# A minibinder against a putative iron-sulfur cluster protein

The target is a putative iron-sulfur cluster protein from Clostridia.

Target sequence: MVKILFEKDLCLGCKTCELACAAAHSETKSLAGAIKENKISRLRIRTKGGKLKLEQCMLCTNPRCIAACPTGALSKDEESGIIKVNKMACTGCGLCEDACPFGAIELHTFPTMCDRCMHSGKPLCAMSCPTRALKVKIV

Starting binder sequence: QLIMKLTKETYRYFKYKNKKKKKKNLRLIIRHMLLIEKILQEEEINVEEMDKEVDKMYEELMKELDSQ

Predicted complex (target, then binder):
């Protein structure tokens, strides 16, 4: 299971990680694609109460998003811990977005959250961080 | 170009008042935006060539910021 650790005191607030995430999930796999395709980032750096906070899926043991889903469209992959969406069952109601205490889910037709870059195995958010405020930990 | 535009937009979010540290961090951001592109395109990384490109982009950005 891949965890992302956030050291807020190292974070510049530059949002390079957000650009990297959007680029990694774009069709063209590029910064230009992230912008042209209007791709969302699956993590976000927010300022709350004067403090930098990371909004990203935490791979919860007991995911509130799954519990909140009325159709059972959300499930947890046992091996990776990634939350998967059954698009045939999803109604787009947004209850999972409301249920997540970390702000990790954003509804765009379907709920979207961090997939740990499983397609490439390259977590670009951490690889692109100039101060290493984002770190990869294999648990 | 796109990396220069994106770097300029992130510049306003720096939390450091120390100009020397802010300049160092700006170079790092440029370098890591270039790395994003190279990793995504599965390109070989020539460190000397990349650092030359970083230096060029940094000088252009600082020239533009100084002329405001």
């Amino acid at each position: 299971m891949v965890k992302i650790l956030f050291e807020k005191d190292l974070c510049l607030g530059c949002k390079t990680c957000e650009l990297a995430c959007a680029a990694a999930h774009s069709e063209t796999k590029s910064l230009a694609g992230a912008i042209k395709e209007n791709k969302i980032s699956r993590l976000r750096i927010r300022t709350k109460g004067g403090k930098l906070k990371l909004e990203q899926c935490m791979l919860c043991t007991n995911p509130r998003c799954i519990a909140a889903c009325p159709t059972g469209a959300l499930s947890k992959d046992e091996e990776s811990g990634i939350i998967k969406v059954n698009k045939m069952a999803c109604t787009g109601c947004g209850l999972c977005e409301d249920a997540c205490p970390f702000g990790a889910i954003e509804l765009h037709t379907f709920p979207t959250m961090c997939d740990r870059c499983m397609h490439s195995g390259k977590p670009l958010c951490a690889m692109s961080c100039p101060t290493r405020a984002l770190k990869v930990k294999i648990v | 170009q796109l990396i220069m535009k994106l770097t300029k937009e992130t510049y306003r979010y720096f939390k450091y008042k120390n100009k020397k540290k802010k300049k160092k961090n700006l170079r790092l951001i440029i370098r890591h935006m270039l790395l994003i592109e190279k990793i995504l395109q599965e390109e070989e990384i020539n460190v000397e060539e990349m650092d030359k490109e970083v230096d060029k982009m940094y000088e252009e950005l600082m020239k533009e910021l100084d002329s405001q």

All structures and all changes in binding described here are computed predictions, and none has been checked by experiment.

## Round 1: Thr10→Gly

Replacing Thr10 with glycine in the binder's first helix reduces predicted binding. Threonine rests against target Cys14, whereas glycine only grazes it and its neighbours, and contacts shift elsewhere along the helix. Lost packing and glycine's low helix propensity may both contribute. The starting design remains the reference, the best design so far.

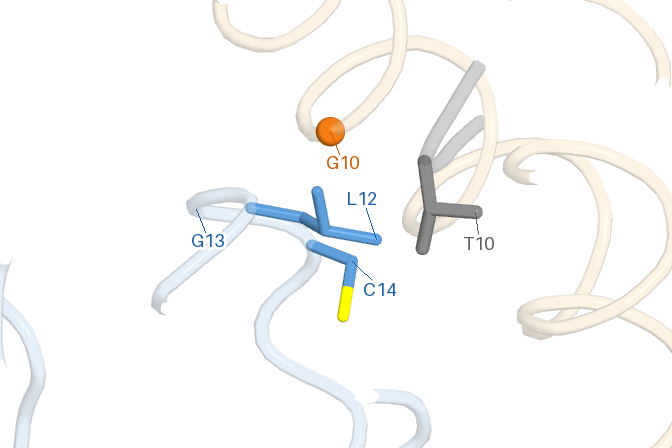
Thr10→Gly beside target Leu12, Gly13 and Cys14, with the old side chain in gray, the new residue in orange and target residues in blue. Throughout, dashed lines are the polar contacts of just the one model drawn; only those that persist from model to model count as bonds in the text.

## Round 2: Gln41→Gly

Predicted binding is reduced by Gln41→Gly in the binder's second helix. Glutamine hydrogen-bonds to the backbone of target Lys29; with glycine, the binder cannot be placed reliably. That bond probably helps secure this part of the helix, and Gln41 stays.

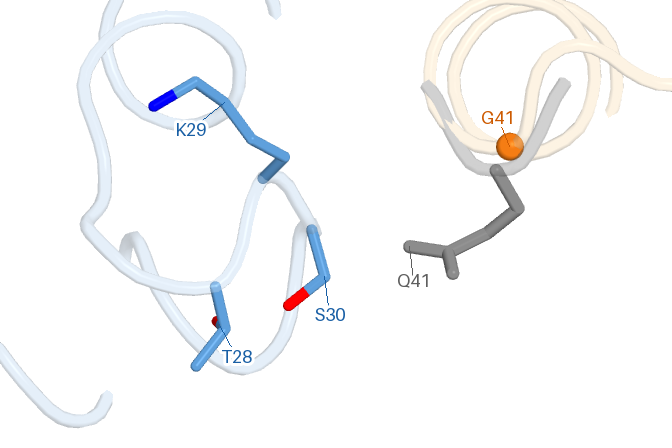
Gln41→Gly near target Thr28, Lys29 and Ser30.

## Round 3: His32→Tyr

With His32→Tyr in the second helix, predicted binding is greatly reduced. Histidine hydrogen-bonds to the backbone of target Ser128 and lies against Ser128 and Pro130. The variant has no dependable binding geometry, perhaps because tyrosine's larger, rigid ring fits poorly here. The replacement is dropped.

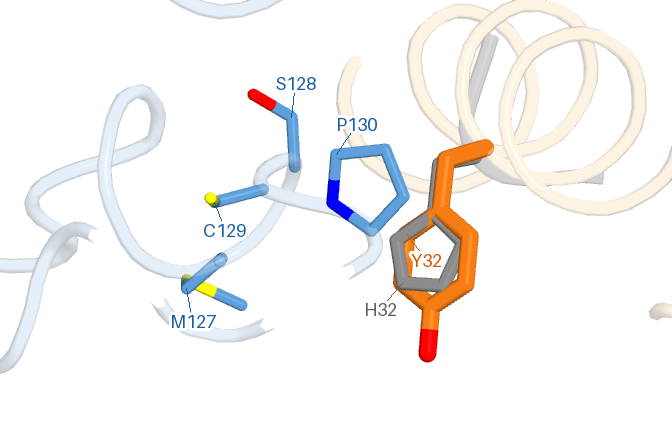
His32→Tyr with target Met127 through Pro130.

## Round 4: Phe14→Met

Phe14→Met, in the loop between the binder's helices, improves predicted binding. Phenylalanine only brushes target Leu12, while methionine settles against both Leu12 and Cys14, suggesting that a flexible nonpolar chain follows this surface better. Binder Met33 also gains target Leu19, although binder Ile29 loses target Cys14 and Pro130. This design becomes the reference.

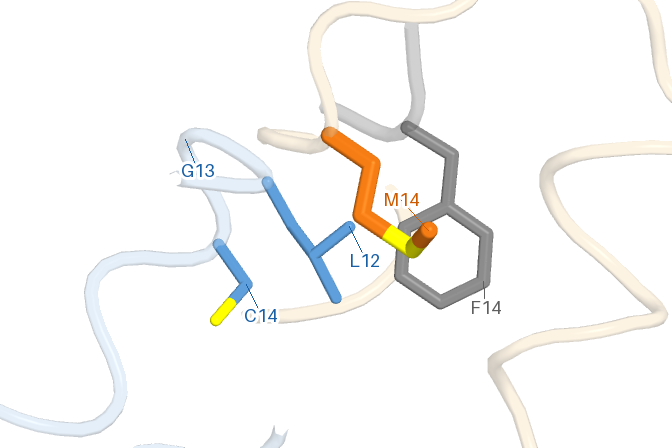
Phe14→Met beside target Leu12, Gly13 and Cys14.

## Round 5: Thr10→Ser

Predicted binding is essentially unchanged by Thr10→Ser. Serine keeps the contact with target Cys14 and adds a hydrogen bond to the backbone of target Leu12. Meanwhile, the first helix trades contacts with target Leu31 and Ala32 for others, so gains and losses may cancel. The reference keeps Thr10.

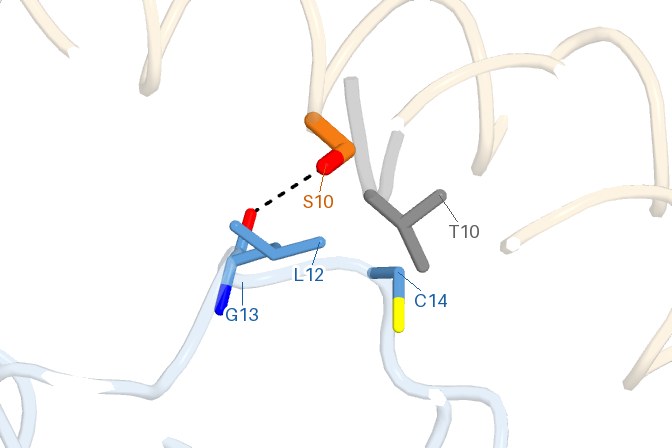
Thr10→Ser near target Leu12 through Cys14, with the old binder superimposed on the new pose.

## Round 6: Asn25→Tyr

In the second helix, Asn25→Tyr improves predicted binding. Asparagine meets only target Leu12, but tyrosine also reaches Thr131, and binder Leu28 and Ile29 gain contact with target Pro130. The ring plausibly helps by bridging two target loops. Tyr25 joins Met14 in the reference.

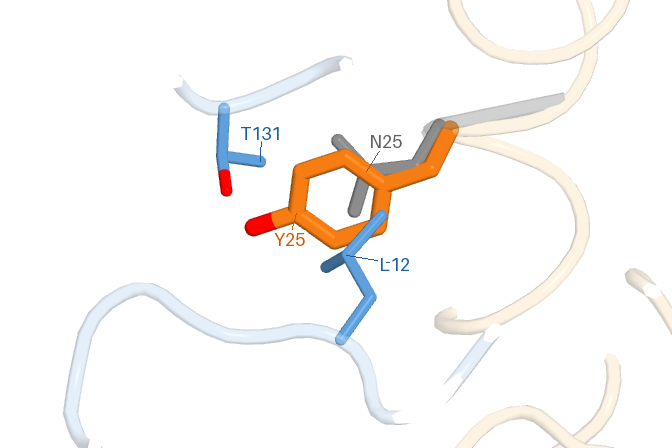
Asn25→Tyr with target Leu12 and Thr131.

## Round 7: Lys15→Ile

The loop replacement Lys15→Ile reduces predicted binding. Isoleucine preserves the main-chain hydrogen bond to target Leu12 and the contact with target Leu52. It loses lysine's packing against Leu12 and its bond to the backbone of target Cys11, so a long hydrogen-bond donor appears useful. Lys15 is retained.

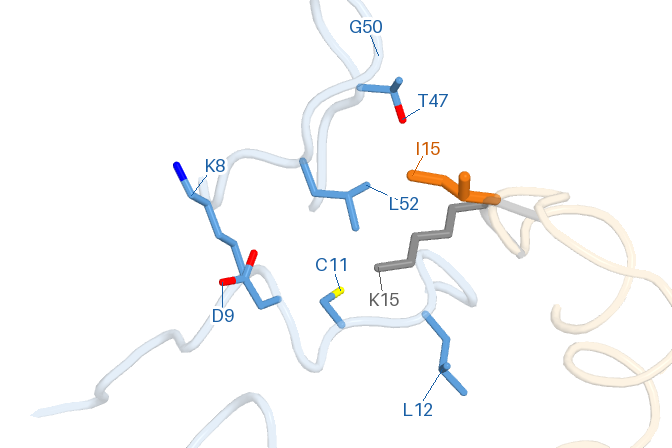
Lys15→Ile among target residues including Asp9, Cys11, Leu12 and Leu52.

## Round 8: Leu40→Tyr

A large reduction in predicted binding follows Leu40→Tyr in the second helix. Leucine nestles among target Ala23, Ala24, Lys29 and Leu124; tyrosine keeps all but Ala23. That loss alone hardly explains the size of the effect, though the ring may be too bulky to seat properly. Leu40 stays.

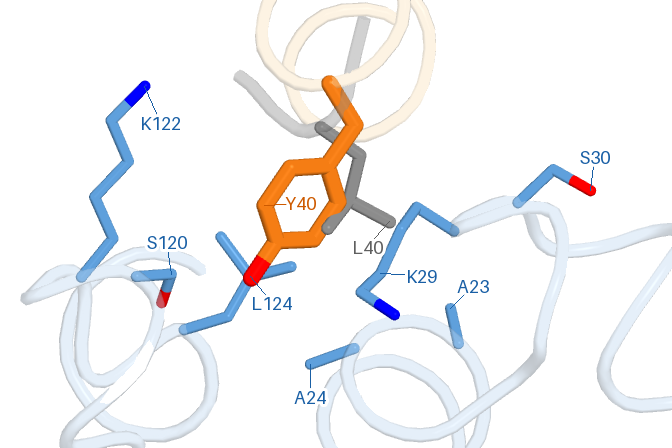
Leu40→Tyr with target residues including Ala23, Ala24, Lys29 and Leu124.

## Round 9: Thr10→Tyr

Thr10→Tyr sharply reduces predicted binding. Threonine fits against target Cys14, whereas tyrosine yields no trustworthy model of the complex. Taken with glycine and serine, this suggests that position 10 benefits from a side chain but has room only for a small one. The reference stands.

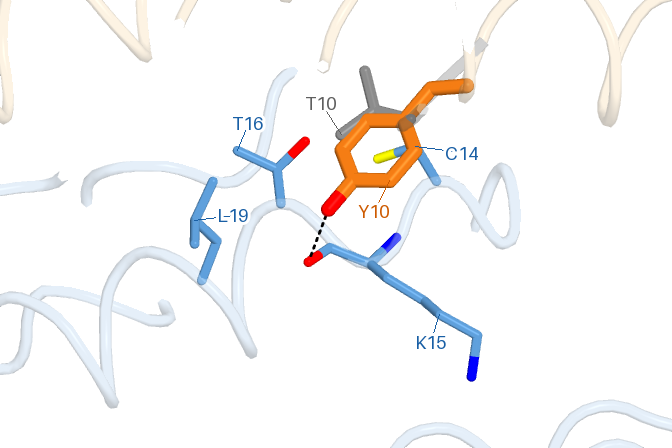
Thr10→Tyr near target Cys14, Lys15, Thr16 and Leu19.

## Round 10: His32→Leu and Glu37→Asp

Together, His32→Leu and Glu37→Asp in the second helix improve predicted binding. Leucine stays against target Ser128 and Pro130, giving up histidine's hydrogen bond and its contact with Cys129. The shorter aspartate keeps glutamate's packing and backbone hydrogen bond at target Leu31 and adds contact with Ser30.

Elsewhere, binder Gln41 gains a bond to the backbone of target Thr28 and binder Ile29 regains target Cys14, while binder Met14, Met33 and Ile39 lose some packing. Neither replacement can be credited alone, and both enter the reference.

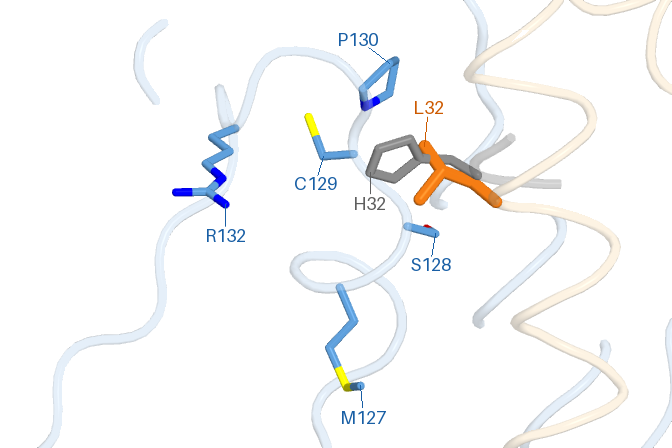
His32→Leu beside target Met127 through Pro130 and Arg132.

## Round 11: Ile36→Gln

Predicted binding is greatly reduced by Ile36→Gln in the second helix. Isoleucine sits among target Ala20, Leu31 and Ser128; with glutamine, the binder's placement becomes uncertain. Burying a polar amide in this largely nonpolar patch is probably costly. Ile36 is kept.

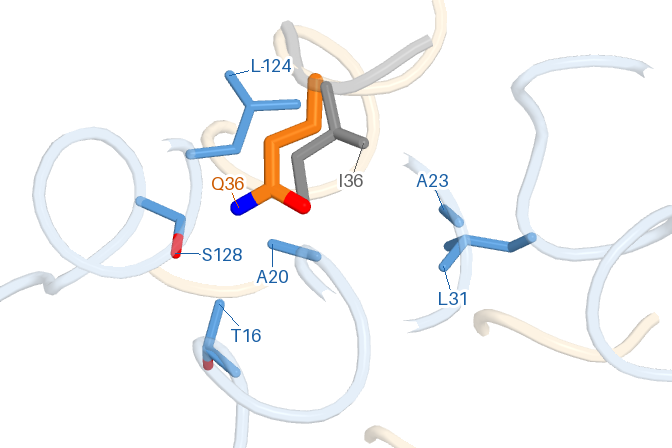
Ile36→Gln among target residues including Ala20, Leu31 and Ser128.

## Round 12: Lys15→Met and Asp37→Thr

Pairing Lys15→Met in the loop with Asp37→Thr in the second helix strongly reduces predicted binding. In the reference, the lysine side chain bonds to the backbone of target Asp9 and Cys11, and aspartate to that of target Leu31. The variant gives no reliable complex. Methionine cannot make lysine's bonds, but either replacement could be responsible, and both are discarded.

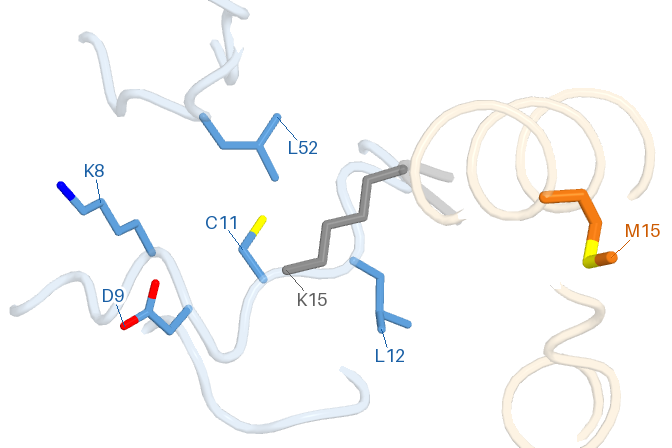
Lys15→Met near target Asp9, Cys11, Leu12 and Leu52, with the variant superimposed on the earlier design's pose.

## Round 13: Lys15→Arg

Lys15→Arg leaves predicted binding about the same. Arginine reproduces the hydrogen bonds to target Asp9, Cys11 and Leu12 and still touches Leu52, losing only the packing against Leu12. Either long, positively charged donor seems to serve. The reference retains lysine.

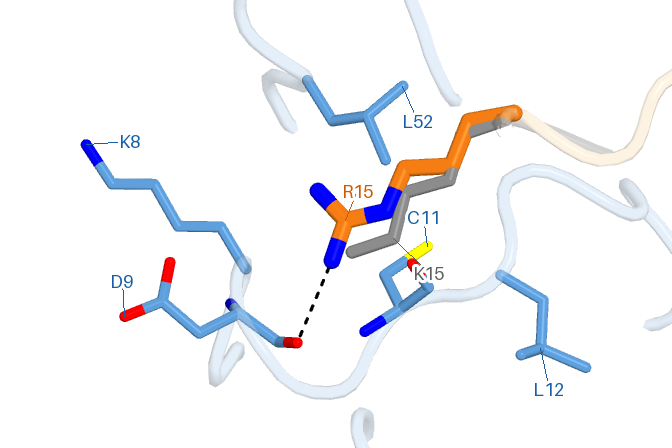
Lys15→Arg with target Lys8, Asp9, Cys11, Leu12 and Leu52.

## Round 14: Met14→Phe

The loop reversion Met14→Phe greatly reduces predicted binding. Methionine lies against target Cys14, while the phenylalanine variant cannot be positioned with confidence. As in round 4, a pliable chain appears to suit this spot better than a rigid ring. Met14 remains.

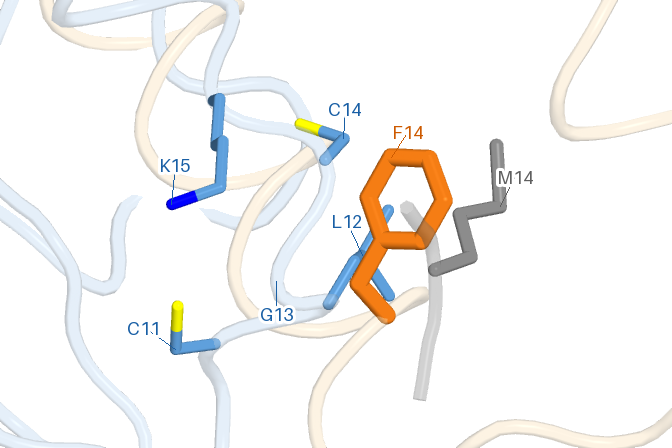
Met14→Phe beside target Cys11 through Lys15, with the variant overlaid on the earlier design's pose.

## Round 15: Tyr13→Lys and Leu32→Val

With Tyr13→Lys in the first helix and Leu32→Val in the second, predicted binding is effectively unchanged. Lysine takes over tyrosine's contacts with target Cys14 and Lys15, and valine takes over leucine's with target Ser128 and Pro130. Gains and losses elsewhere may balance. Neither replacement is carried forward.

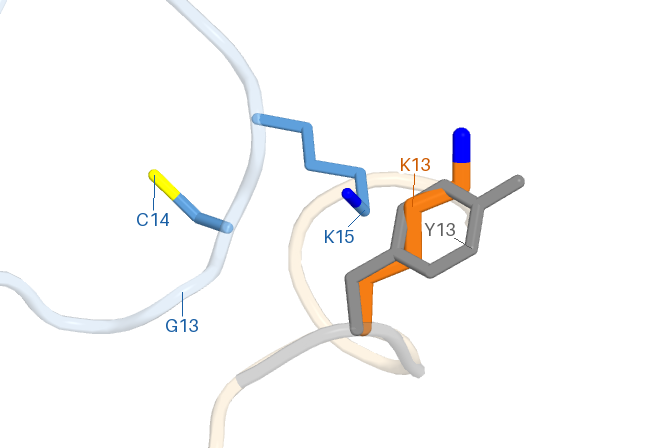
Tyr13→Lys near target Gly13, Cys14 and Lys15.

## Round 16: Leu32→Arg

Predicted binding holds steady after Leu32→Arg. Arginine keeps leucine's contacts with target Ser128 and Pro130, adds Cys129 and hydrogen-bonds to the Met127 backbone, without evident benefit. Since this long, flexible chain is tolerated, tyrosine's difficulty here probably reflects shape more than size. Leu32 stays.

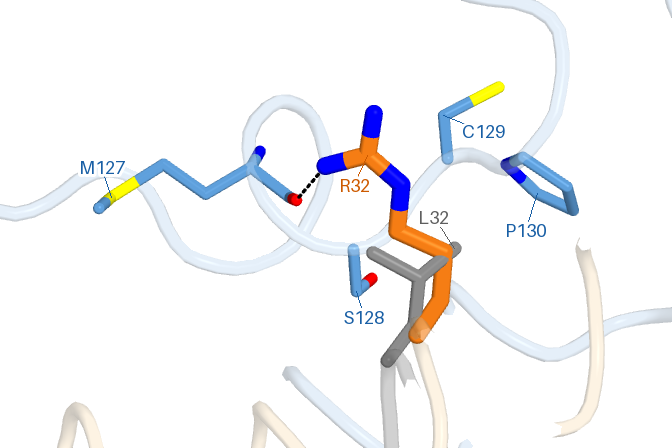
Leu32→Arg with target Met127 through Pro130.

## Round 17: Tyr13→Asn

Tyr13→Asn makes no appreciable difference to predicted binding. Asparagine touches target Cys14 and Lys15 as tyrosine does, and adds a bond to the Cys14 backbone. That bond may only repay the cost of displacing water. The reference keeps Tyr13.

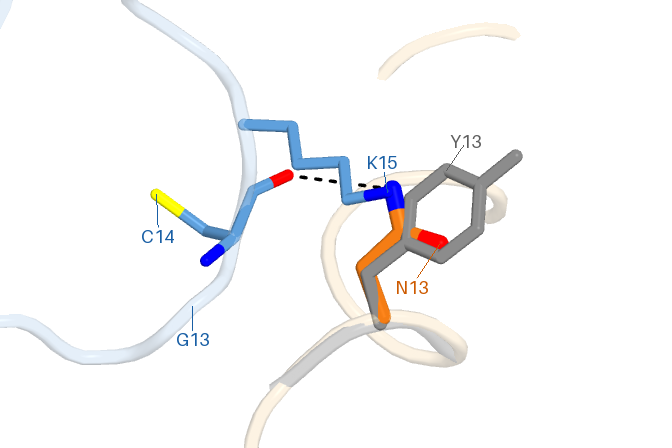
Tyr13→Asn beside target Gly13, Cys14 and Lys15.

## Round 18: Leu2→Ile

At the start of the first helix, Leu2→Ile leaves predicted binding virtually unchanged. Leucine meets target Leu31 and Ala32, and isoleucine only Ala32, suggesting that the lost contact contributes little. Leu2 is retained.

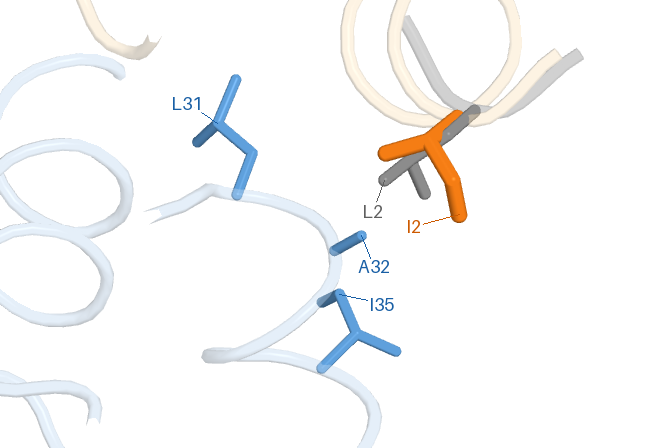
Leu2→Ile near target Leu31, Ala32 and Ile35.

## The resulting design

The best design is the reference from round 10, carrying Phe14→Met, Asn25→Tyr, His32→Leu and Glu37→Asp. Its predicted binding is greatly improved over the start, and its interface is modelled with confidence.

Final binder sequence: QLIMKLTKETYRYMKYKNKKKKKKYLRLIIRLMLLIDKILQEEEINVEEMDKEVDKMYEELMKELDSQ

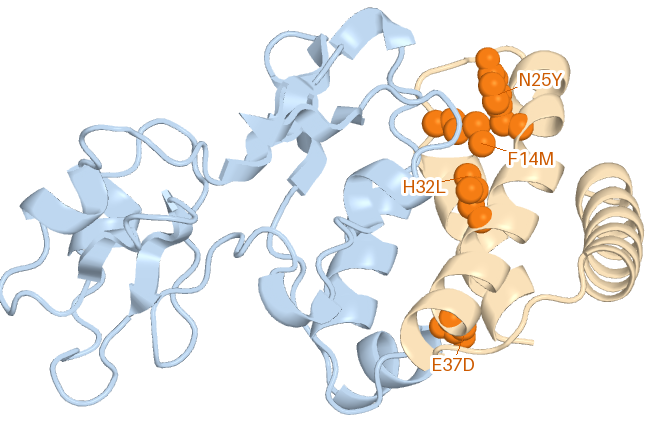
The whole final complex, with the target in pale blue, the binder in pale orange and side chains that differ from the start as orange spheres.

## What this target wants from a binder

The predictions favor aliphatic anchors on the binder's second helix: Ile36 against target Ala20 and Leu31, and Leu40 against target Ala23, Ala24 and Leu124. Around target Leu12 and Cys14, they favor a small threonine or serine at binder position 10, a flexible methionine at 14 and a tyrosine at 25 that extends to target Thr131.

The favored hydrogen bonds go to the target's backbone, from lysine or arginine at binder position 15 and glutamine at 41. Binder Asp37 also bonds to the backbone, though its predicted advantage is seen only together with Leu32. Binder positions 2, 13 and 32 allow some variety, and extra hydrogen bonds at the latter two bring no predicted gain.

The predictions argue against tyrosine at binder positions 10, 32 and 40, phenylalanine at 14, glycine at 10 and 41, a polar amide at 36, and a side chain at 15 that cannot donate hydrogen bonds.